Researcher: The starting design is a nanobody against the nucleoside diphosphate kinase regulator from Bacteroidia.

Target: MEEKIKITELDYTRLSNLVGLARKEKGIELKNLEALAHEIKRAEKVNSKEISSEFITMNSIVHVENIDTQKPMKIKIVYPKEADFTKGHVSVLSPLGSALLGYKVGDTVQFEAPRGKVSIKILAIEYQPEANGEYAI

Nanobody: EVQLVESGGGLVQPGRSLTLSCAASGFSVYYYIMGWYRQAPGKQRELVAAIDIRATLYADSVKGRFTISRDNAKNSIYLQMNSLRPEDTALYYCARDELPGLDEDYLYWGQGTQVTVSS

Predicted complex (target, then binder):
Amino acid sequence: MEEKIKITELDYTRLSNLVGLARKEKGIELKNLEALAHEIKRAEKVNSKEISSEFITMNSIVHVENIDTQKPMKIKIVYPKEADFTKGHVSVLSPLGSALLGYKVGDTVQFEAPRGKVSIKILAIEYQPEANGEYAI
Amino acid sequence: EVQLVESGGGLVQPGRSLTLSCAASGFSVYYYIMGWYRQAPGKQRELVAAIDIRATLYADSVKGRFTISRDNAKNSIYLQMNSLRPEDTALYYCARDELPGLDEDYLYWGQGTQVTVSS
Repeated sequence: MEEKIKITELDYTRLSNLVGLARKEKGIELKNLEALAHEIKRAEKVNSKEISSEFITMNSIVHVENIDTQKPMKIKIVYPKEADFTKGHVSVLSPLGSALLGYKVGDTVQFEAPRGKVSIKILAIEYQPEANGEYAI
Repeated sequence: EVQLVESGGGLVQPGRSLTLSCAASGFSVYYYIMGWYRQAPGKQRELVAAIDIRATLYADSVKGRFTISRDNAKNSIYLQMNSLRPEDTALYYCARDELPGLDEDYLYWGQGTQVTVSS
């Protein structure tokens, strides 16, 4: 039995629109897209003013660690048009971004990479919009 | 199934230009960090260029001479190589970054296309 992720009602609405538009794009067949669609559909939807500050939401800045290499990373989870790898802005449709959304500090998440599963530990959330009163982003 | 197919390599004279293409299938290049890597004989594979929606990155050795670009409608990325030098001779690989940071261990890549720059 897999634990449900938590997402805000706003993020659910925007991510549902994103998934719908992405499915219509020519030549797109994405394992990550369908996995994300599945997770957000089954997710617990929480009002933006009520979500705990320990959960990763859209536009959160998080500190994570690759468990196998102990390499730390700081990333911001963003919508695809805002992705910029030189600033650590990671698309929610990427393997890492989709694996992290809706999980909490202390969780370990996994995704598949060519050399096997990658395990990422969520160390801290530096910034969560909702914890800072930013309910429209 | 995810596939990356490089093309456009060949033998060219120094100072000439060449365009490499990478056709992707099984995923959209729009949603990933995509890049070009190269490996010369006896050397380690090295990053040449990478592209995301808002950003590009180039190795110092190619900056100003090479340009990475993306065509979402064709689900392809390109590498325009100008002012080619013998030291650009290498097997060039298109790659999809599975983990931000452009770590070679977490790249999905194709079979490569050979570029040879020689008189």

How does it sit?

Modeller: Every structure and binding outcome here is computed, not measured. Numbering is sequential along each chain, not by antibody convention. The binder's Ile33, Ala50, Asp52, Ala55 and Leu57 gather around target Phe85, while Asp52 and Arg54 hydrogen-bond to the nearby target backbone. CDR3 covers hydrophobic target residues, including Met73, Leu96 and Phe111, and reaches target Arg115.

Researcher: Take that as the template. Estimate whether R54K improves, impairs or maintains binding.

Modeller: It likely maintains it, so the template stays. In CDR2, lysine loses arginine's hydrogen bond to the target's Lys81 backbone but forms a salt bridge with its Glu82, keeping the backbone bond to its Ala83. The exchange may simply balance out.

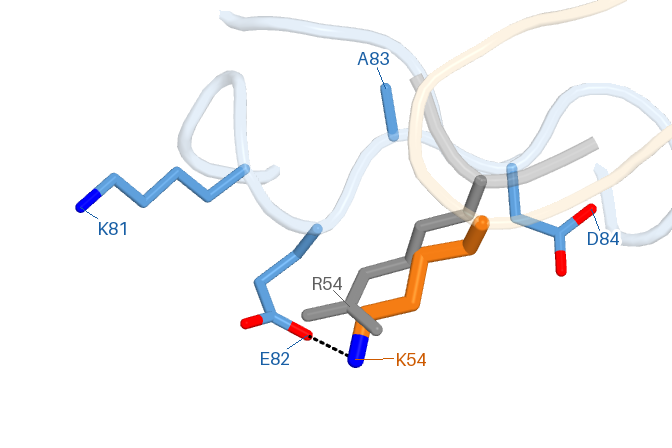
R54K, with the old side chain gray, the new one orange, and target Lys81, Glu82, Ala83 and Asp84 blue. In every panel, a dashed line is a polar contact in that particular model; the text counts only contacts that most of the models share.

Researcher: Would a mutant with P100F and D105L beat the template?

Modeller: Most likely, yes, and it becomes the template. In CDR3, Pro100 lies against target Val90 and Leu96; phenylalanine keeps Val90 and reaches target Ile75, Phe85 and Gly88. Leu105 still touches target Arg115, without aspartate's salt bridge. Added hydrophobic contact may outweigh that loss, though neither mutation can be credited alone.

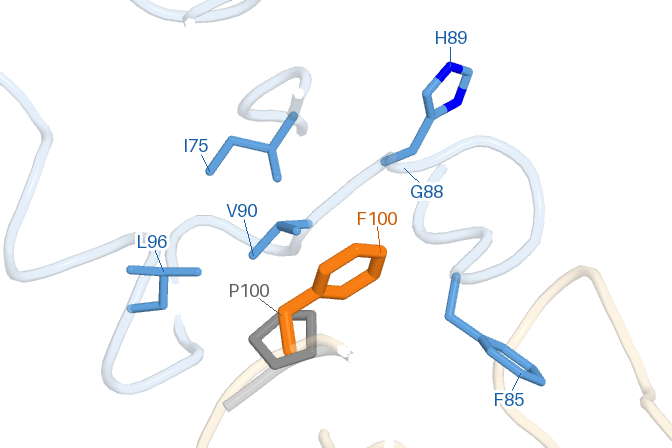
P100F among target Ile75, Phe85, Gly88, Val90 and Leu96.

Researcher: Is Y30W expected to keep, gain or lose binding?

Modeller: It is likely to lose binding. Tyr30 in CDR1 grazes target Pro80 and Lys81, whereas tryptophan finds no stable partner. Binder Tyr31 also loses target Leu93, and binder Leu102 loses target Phe85, suggesting that the larger ring disturbs the fit elsewhere.

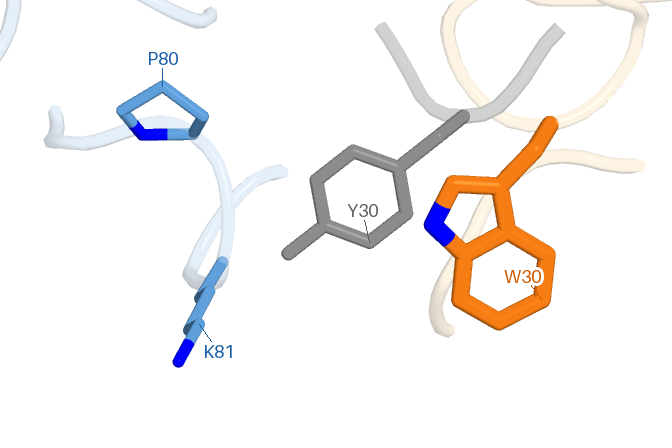
Y30W with target Pro80 and Lys81.

Researcher: What is the expected effect of I51Y with L99S?

Modeller: They are expected to diminish binding greatly, and no reliable pose emerges. Ile51 in CDR2 only brushes target Phe85, but Leu99 in CDR3 nestles against target Leu96, Phe111 and Val118. Small, polar serine probably suits that patch poorly, although the bulky tyrosine could also be responsible.

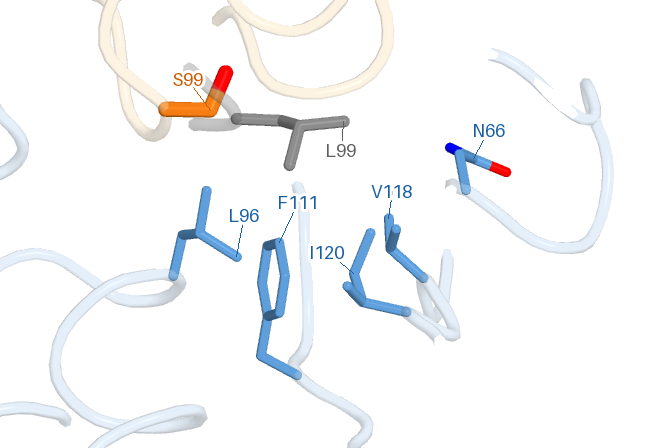
L99S with target Leu96, Phe111 and Val118.

Researcher: What are S28N and R54F likely to do to binding?

Modeller: Likely diminish it sharply; the mutant cannot be placed with confidence. In the template, Ser28 in CDR1 bonds backbone to backbone with target Gly27. Arg54 lies against acidic target Glu82 and Asp84, which may explain why lysine is tolerated there. Phenylalanine lacks their charge, but its effect is not isolated.

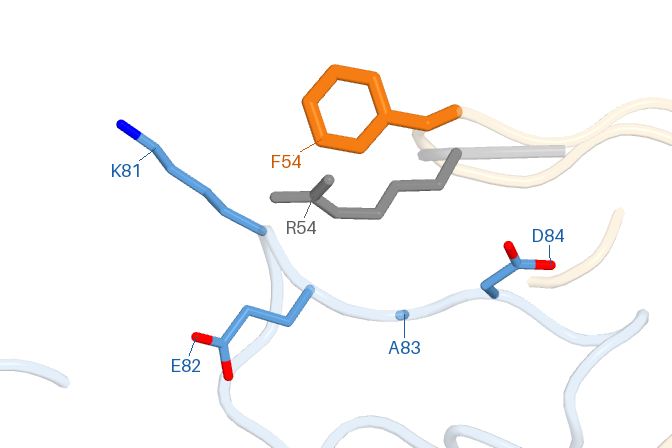
R54F with target Lys81, Glu82, Ala83 and Asp84.

Researcher: Do Y32S and L105W together improve, impair or maintain binding?

Modeller: They likely impair it. Serine gives up Tyr32's contact between CDR1 and target Ile28, and tryptophan only skims target Arg115, where leucine rests. Other contacts rearrange, including a new one between binder Phe27 and target Glu29, apparently without compensating.

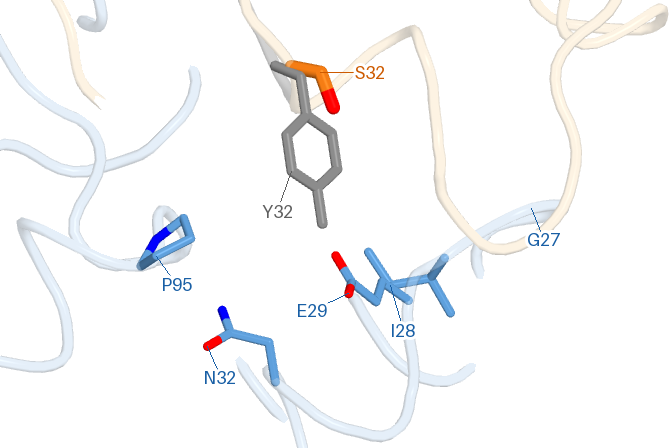
Y32S with target Gly27, Ile28, Glu29 and Pro95.

Researcher: If a mutant with A55G and G101D were built, would it beat the template?

Modeller: Most likely, yes, and both mutations carry forward. Glycine loosens Ala55's contact with target Phe85 and Thr86, while binder Asp52 gains contact with target Ala83. In CDR3, Gly101 has no steady partner, but aspartate forms a salt bridge with target Lys71. Either the charge pair or extra room in CDR2 could help.

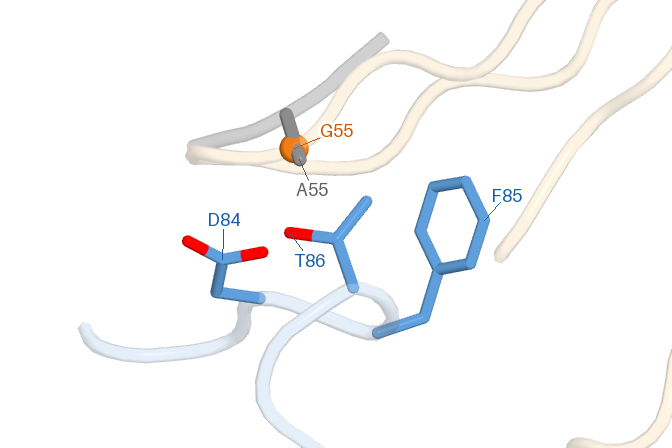
A55G with target Asp84, Phe85 and Thr86.

Researcher: Should I expect I53L to keep, gain or lose binding?

Modeller: It is likely to lose binding. Ile53 in CDR2 touches target Lys81 and Ala83. Leucine keeps only Lys81, and neighbouring binder Asp52 also loses Ala83. Since size is unchanged, side-chain branching seems to matter.

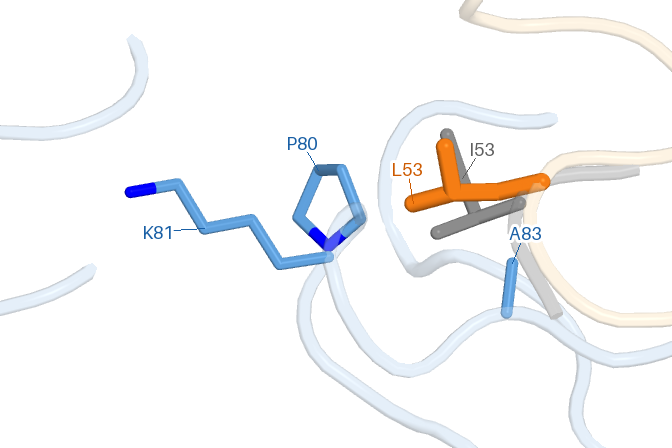
I53L with target Pro80, Lys81 and Ala83.

Researcher: What effect is expected from G55P with R96S?

Modeller: They are expected to weaken binding greatly. Proline presses on target Ala83 and Phe85, which glycine only grazes, but serine at the base of CDR3 loses Arg96's salt bridge with target Glu29. The binder shifts, and its Ser28 leaves target Gly27. The lost charge or a stiffer CDR2 could be the cause.

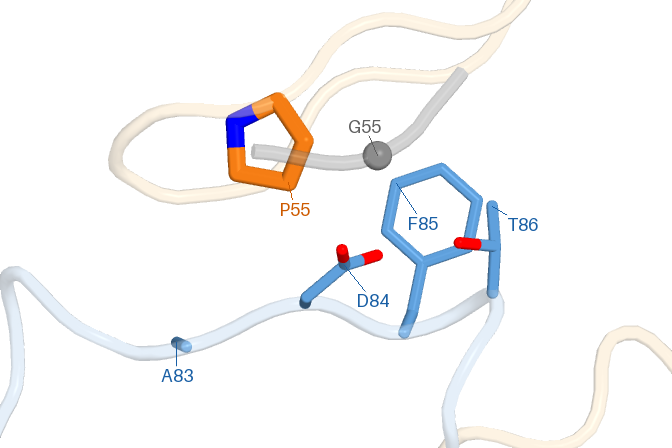
G55P with target Ala83, Asp84, Phe85 and Thr86.

Researcher: What's L102G likely to do to binding?

Modeller: Likely enhance it, making this the new template. Leu102 in CDR3 touches target Phe85; glycine has no lasting contact. Binder Asp101 trades its salt bridge with target Lys71 for a backbone hydrogen bond, and some packing elsewhere disappears. These contacts do not readily explain the gain, though glycine may let the loop relax.

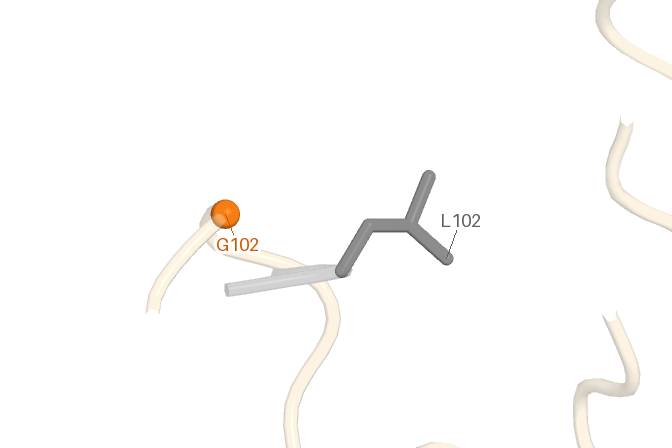
L102G, with the old binder laid onto the new pose and no target residue close enough to draw.

Researcher: Estimate whether E98D improves, impairs or maintains binding.

Modeller: It likely impairs it. Glu98 in CDR3 lightly touches target Pro95, Phe111 and Pro114. The shorter aspartate settles against Pro95 but puts its negative charge near target Glu29. Repulsion may outweigh a new hydrogen bond from binder Tyr32 to that residue's backbone.

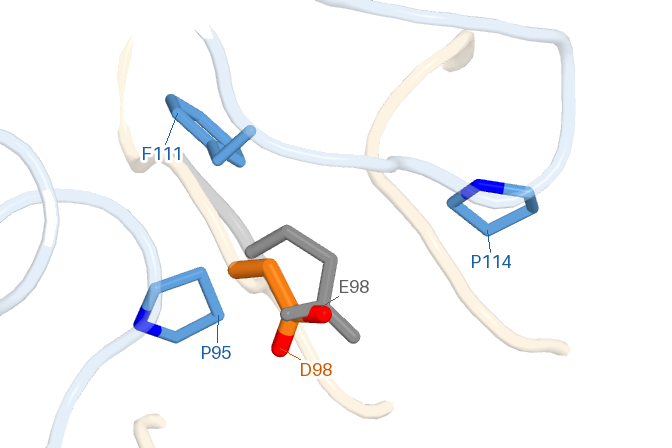
E98D with target Pro95, Phe111 and Pro114.

Researcher: Would E98V with Y106F beat the template?

Modeller: Probably not; it is predicted to fall far short, with no dependable pose. In CDR3, Tyr106 hydrogen-bonds to target Asn66 and leans on target Val118. Phenylalanine lacks the hydroxyl that presumably makes that bond, while valine replaces Glu98 with a short, branched hydrophobic group. Either could hurt.

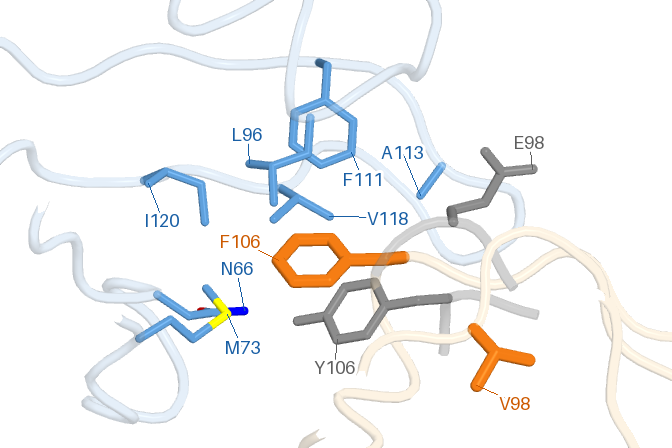
Y106F and E98V with target Asn66, Leu96, Phe111 and Val118.

Researcher: Is a mutant with A50T and L105V expected to keep, gain or lose binding?

Modeller: It is likely to lose a great deal, and its placement is uncertain. Ala50 in CDR2 sits against target Phe85, where threonine may crowd the ring. Valine may be too short to reach target Arg115 as Leu105 does. Their effects cannot be separated.

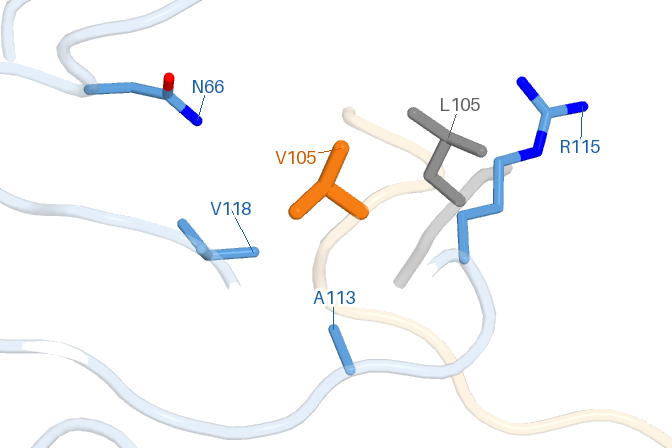
L105V with target Asn66, Ala113, Arg115 and Val118.

Researcher: What is the expected effect of S28Q with I51M?

Modeller: They are expected to enhance binding, and both join the template. Gln28 keeps serine's backbone bond to target Gly27, and Met51, like isoleucine, hardly meets target Phe85. Binder Val2 regains target Glu29, and binder Asp52 regains target Ala83 as Ile53 leaves it. These small shifts offer no clear explanation.

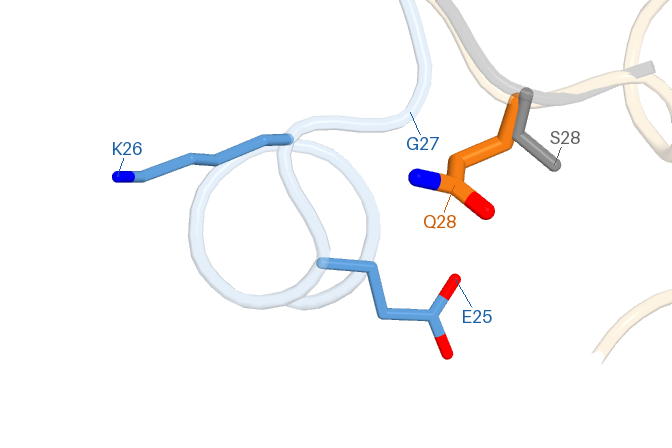
S28Q with target Glu25, Lys26 and Gly27.

Researcher: What are D52P and F100L likely to do?

Modeller: Likely diminish binding severely, leaving no trustworthy pose. Binder Asp52 hydrogen-bonds to the backbone of target Asp84 and Phe85, which proline's side chain cannot do. Leucine also removes the ring that binder Phe100 sets against Phe85. Both plausibly weaken the same site.

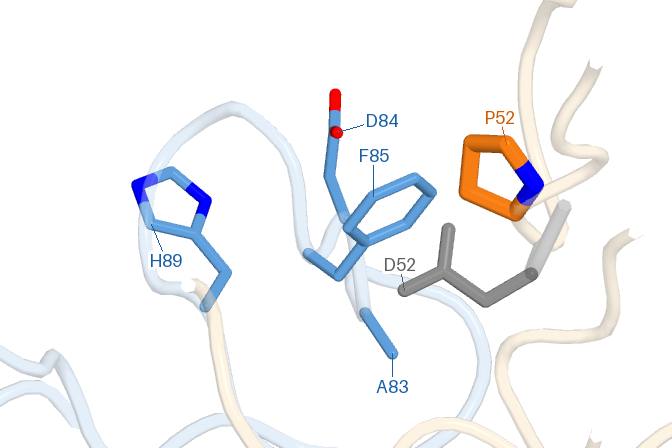
D52P with target Ala83, Asp84, Phe85 and His89.

Researcher: Do Q28H and G55R improve, impair or maintain binding?

Modeller: They likely impair it greatly, with no convincing placement. Gln28 bonds to target Gly27 through its backbone, which histidine could in principle preserve. Gly55 skirts target Ala83 through Thr86, where arginine may not fit, but that remains an inference.

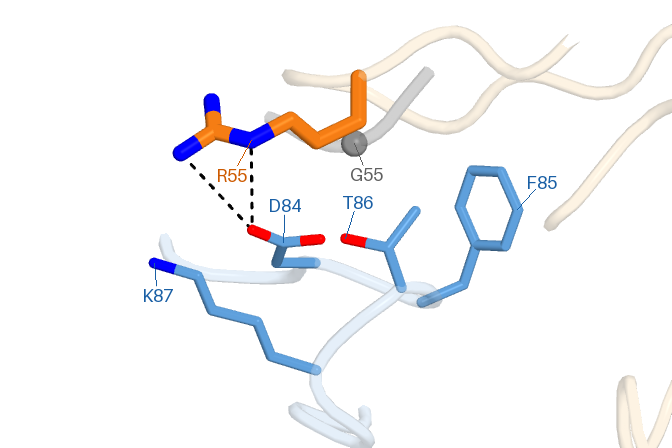
G55R with target Asp84, Phe85, Thr86 and Lys87.

Researcher: Which design comes out best overall?

Modeller: The template carrying S28Q, I51M, A55G, P100F, G101D, L102G and D105L. It is predicted to bind far better than the start, with a confidently modelled interface.

Its sequence: EVQLVESGGGLVQPGRSLTLSCAASGFQVYYYIMGWYRQAPGKQRELVAAMDIRGTLYADSVKGRFTISRDNAKNSIYLQMNSLRPEDTALYYCARDELFDGDELYLYWGQGTQVTVSS

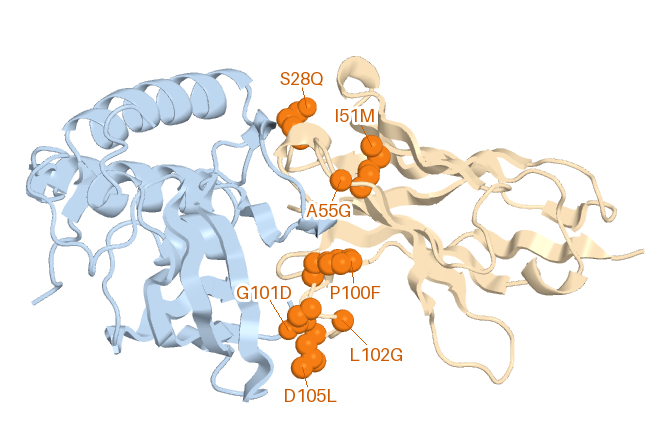
The final complex, with the target pale blue, the binder pale orange and side chains that differ from the start as orange spheres.

Researcher: What does this target want from a binder?

Modeller: The predictions favor a hydrophobic cradle for target Phe85, made by binder Ile33, Ala50, Leu57 and aromatic Phe100. Beside it, they favor Asp52 bonding to the target backbone, isoleucine at 53, a positive residue at 54 and a small one at 55.

Elsewhere, the favored binder sets Tyr31 and Tyr32 against target Ile28, and pairs Arg96 with target Glu29 and Tyr106 with target Asn66. It keeps leucines at 99 and 105 and glycine at 102, with backbone bonds from 28 and 101 to target Gly27 and Lys71.

Single mutants argue against tryptophan at 30, leucine at 53 and aspartate at 98. Paired mutations suggest, less conclusively, avoiding added bulk at 50 or 55, proline in CDR2, and serine in place of Tyr32, Arg96 or Leu99.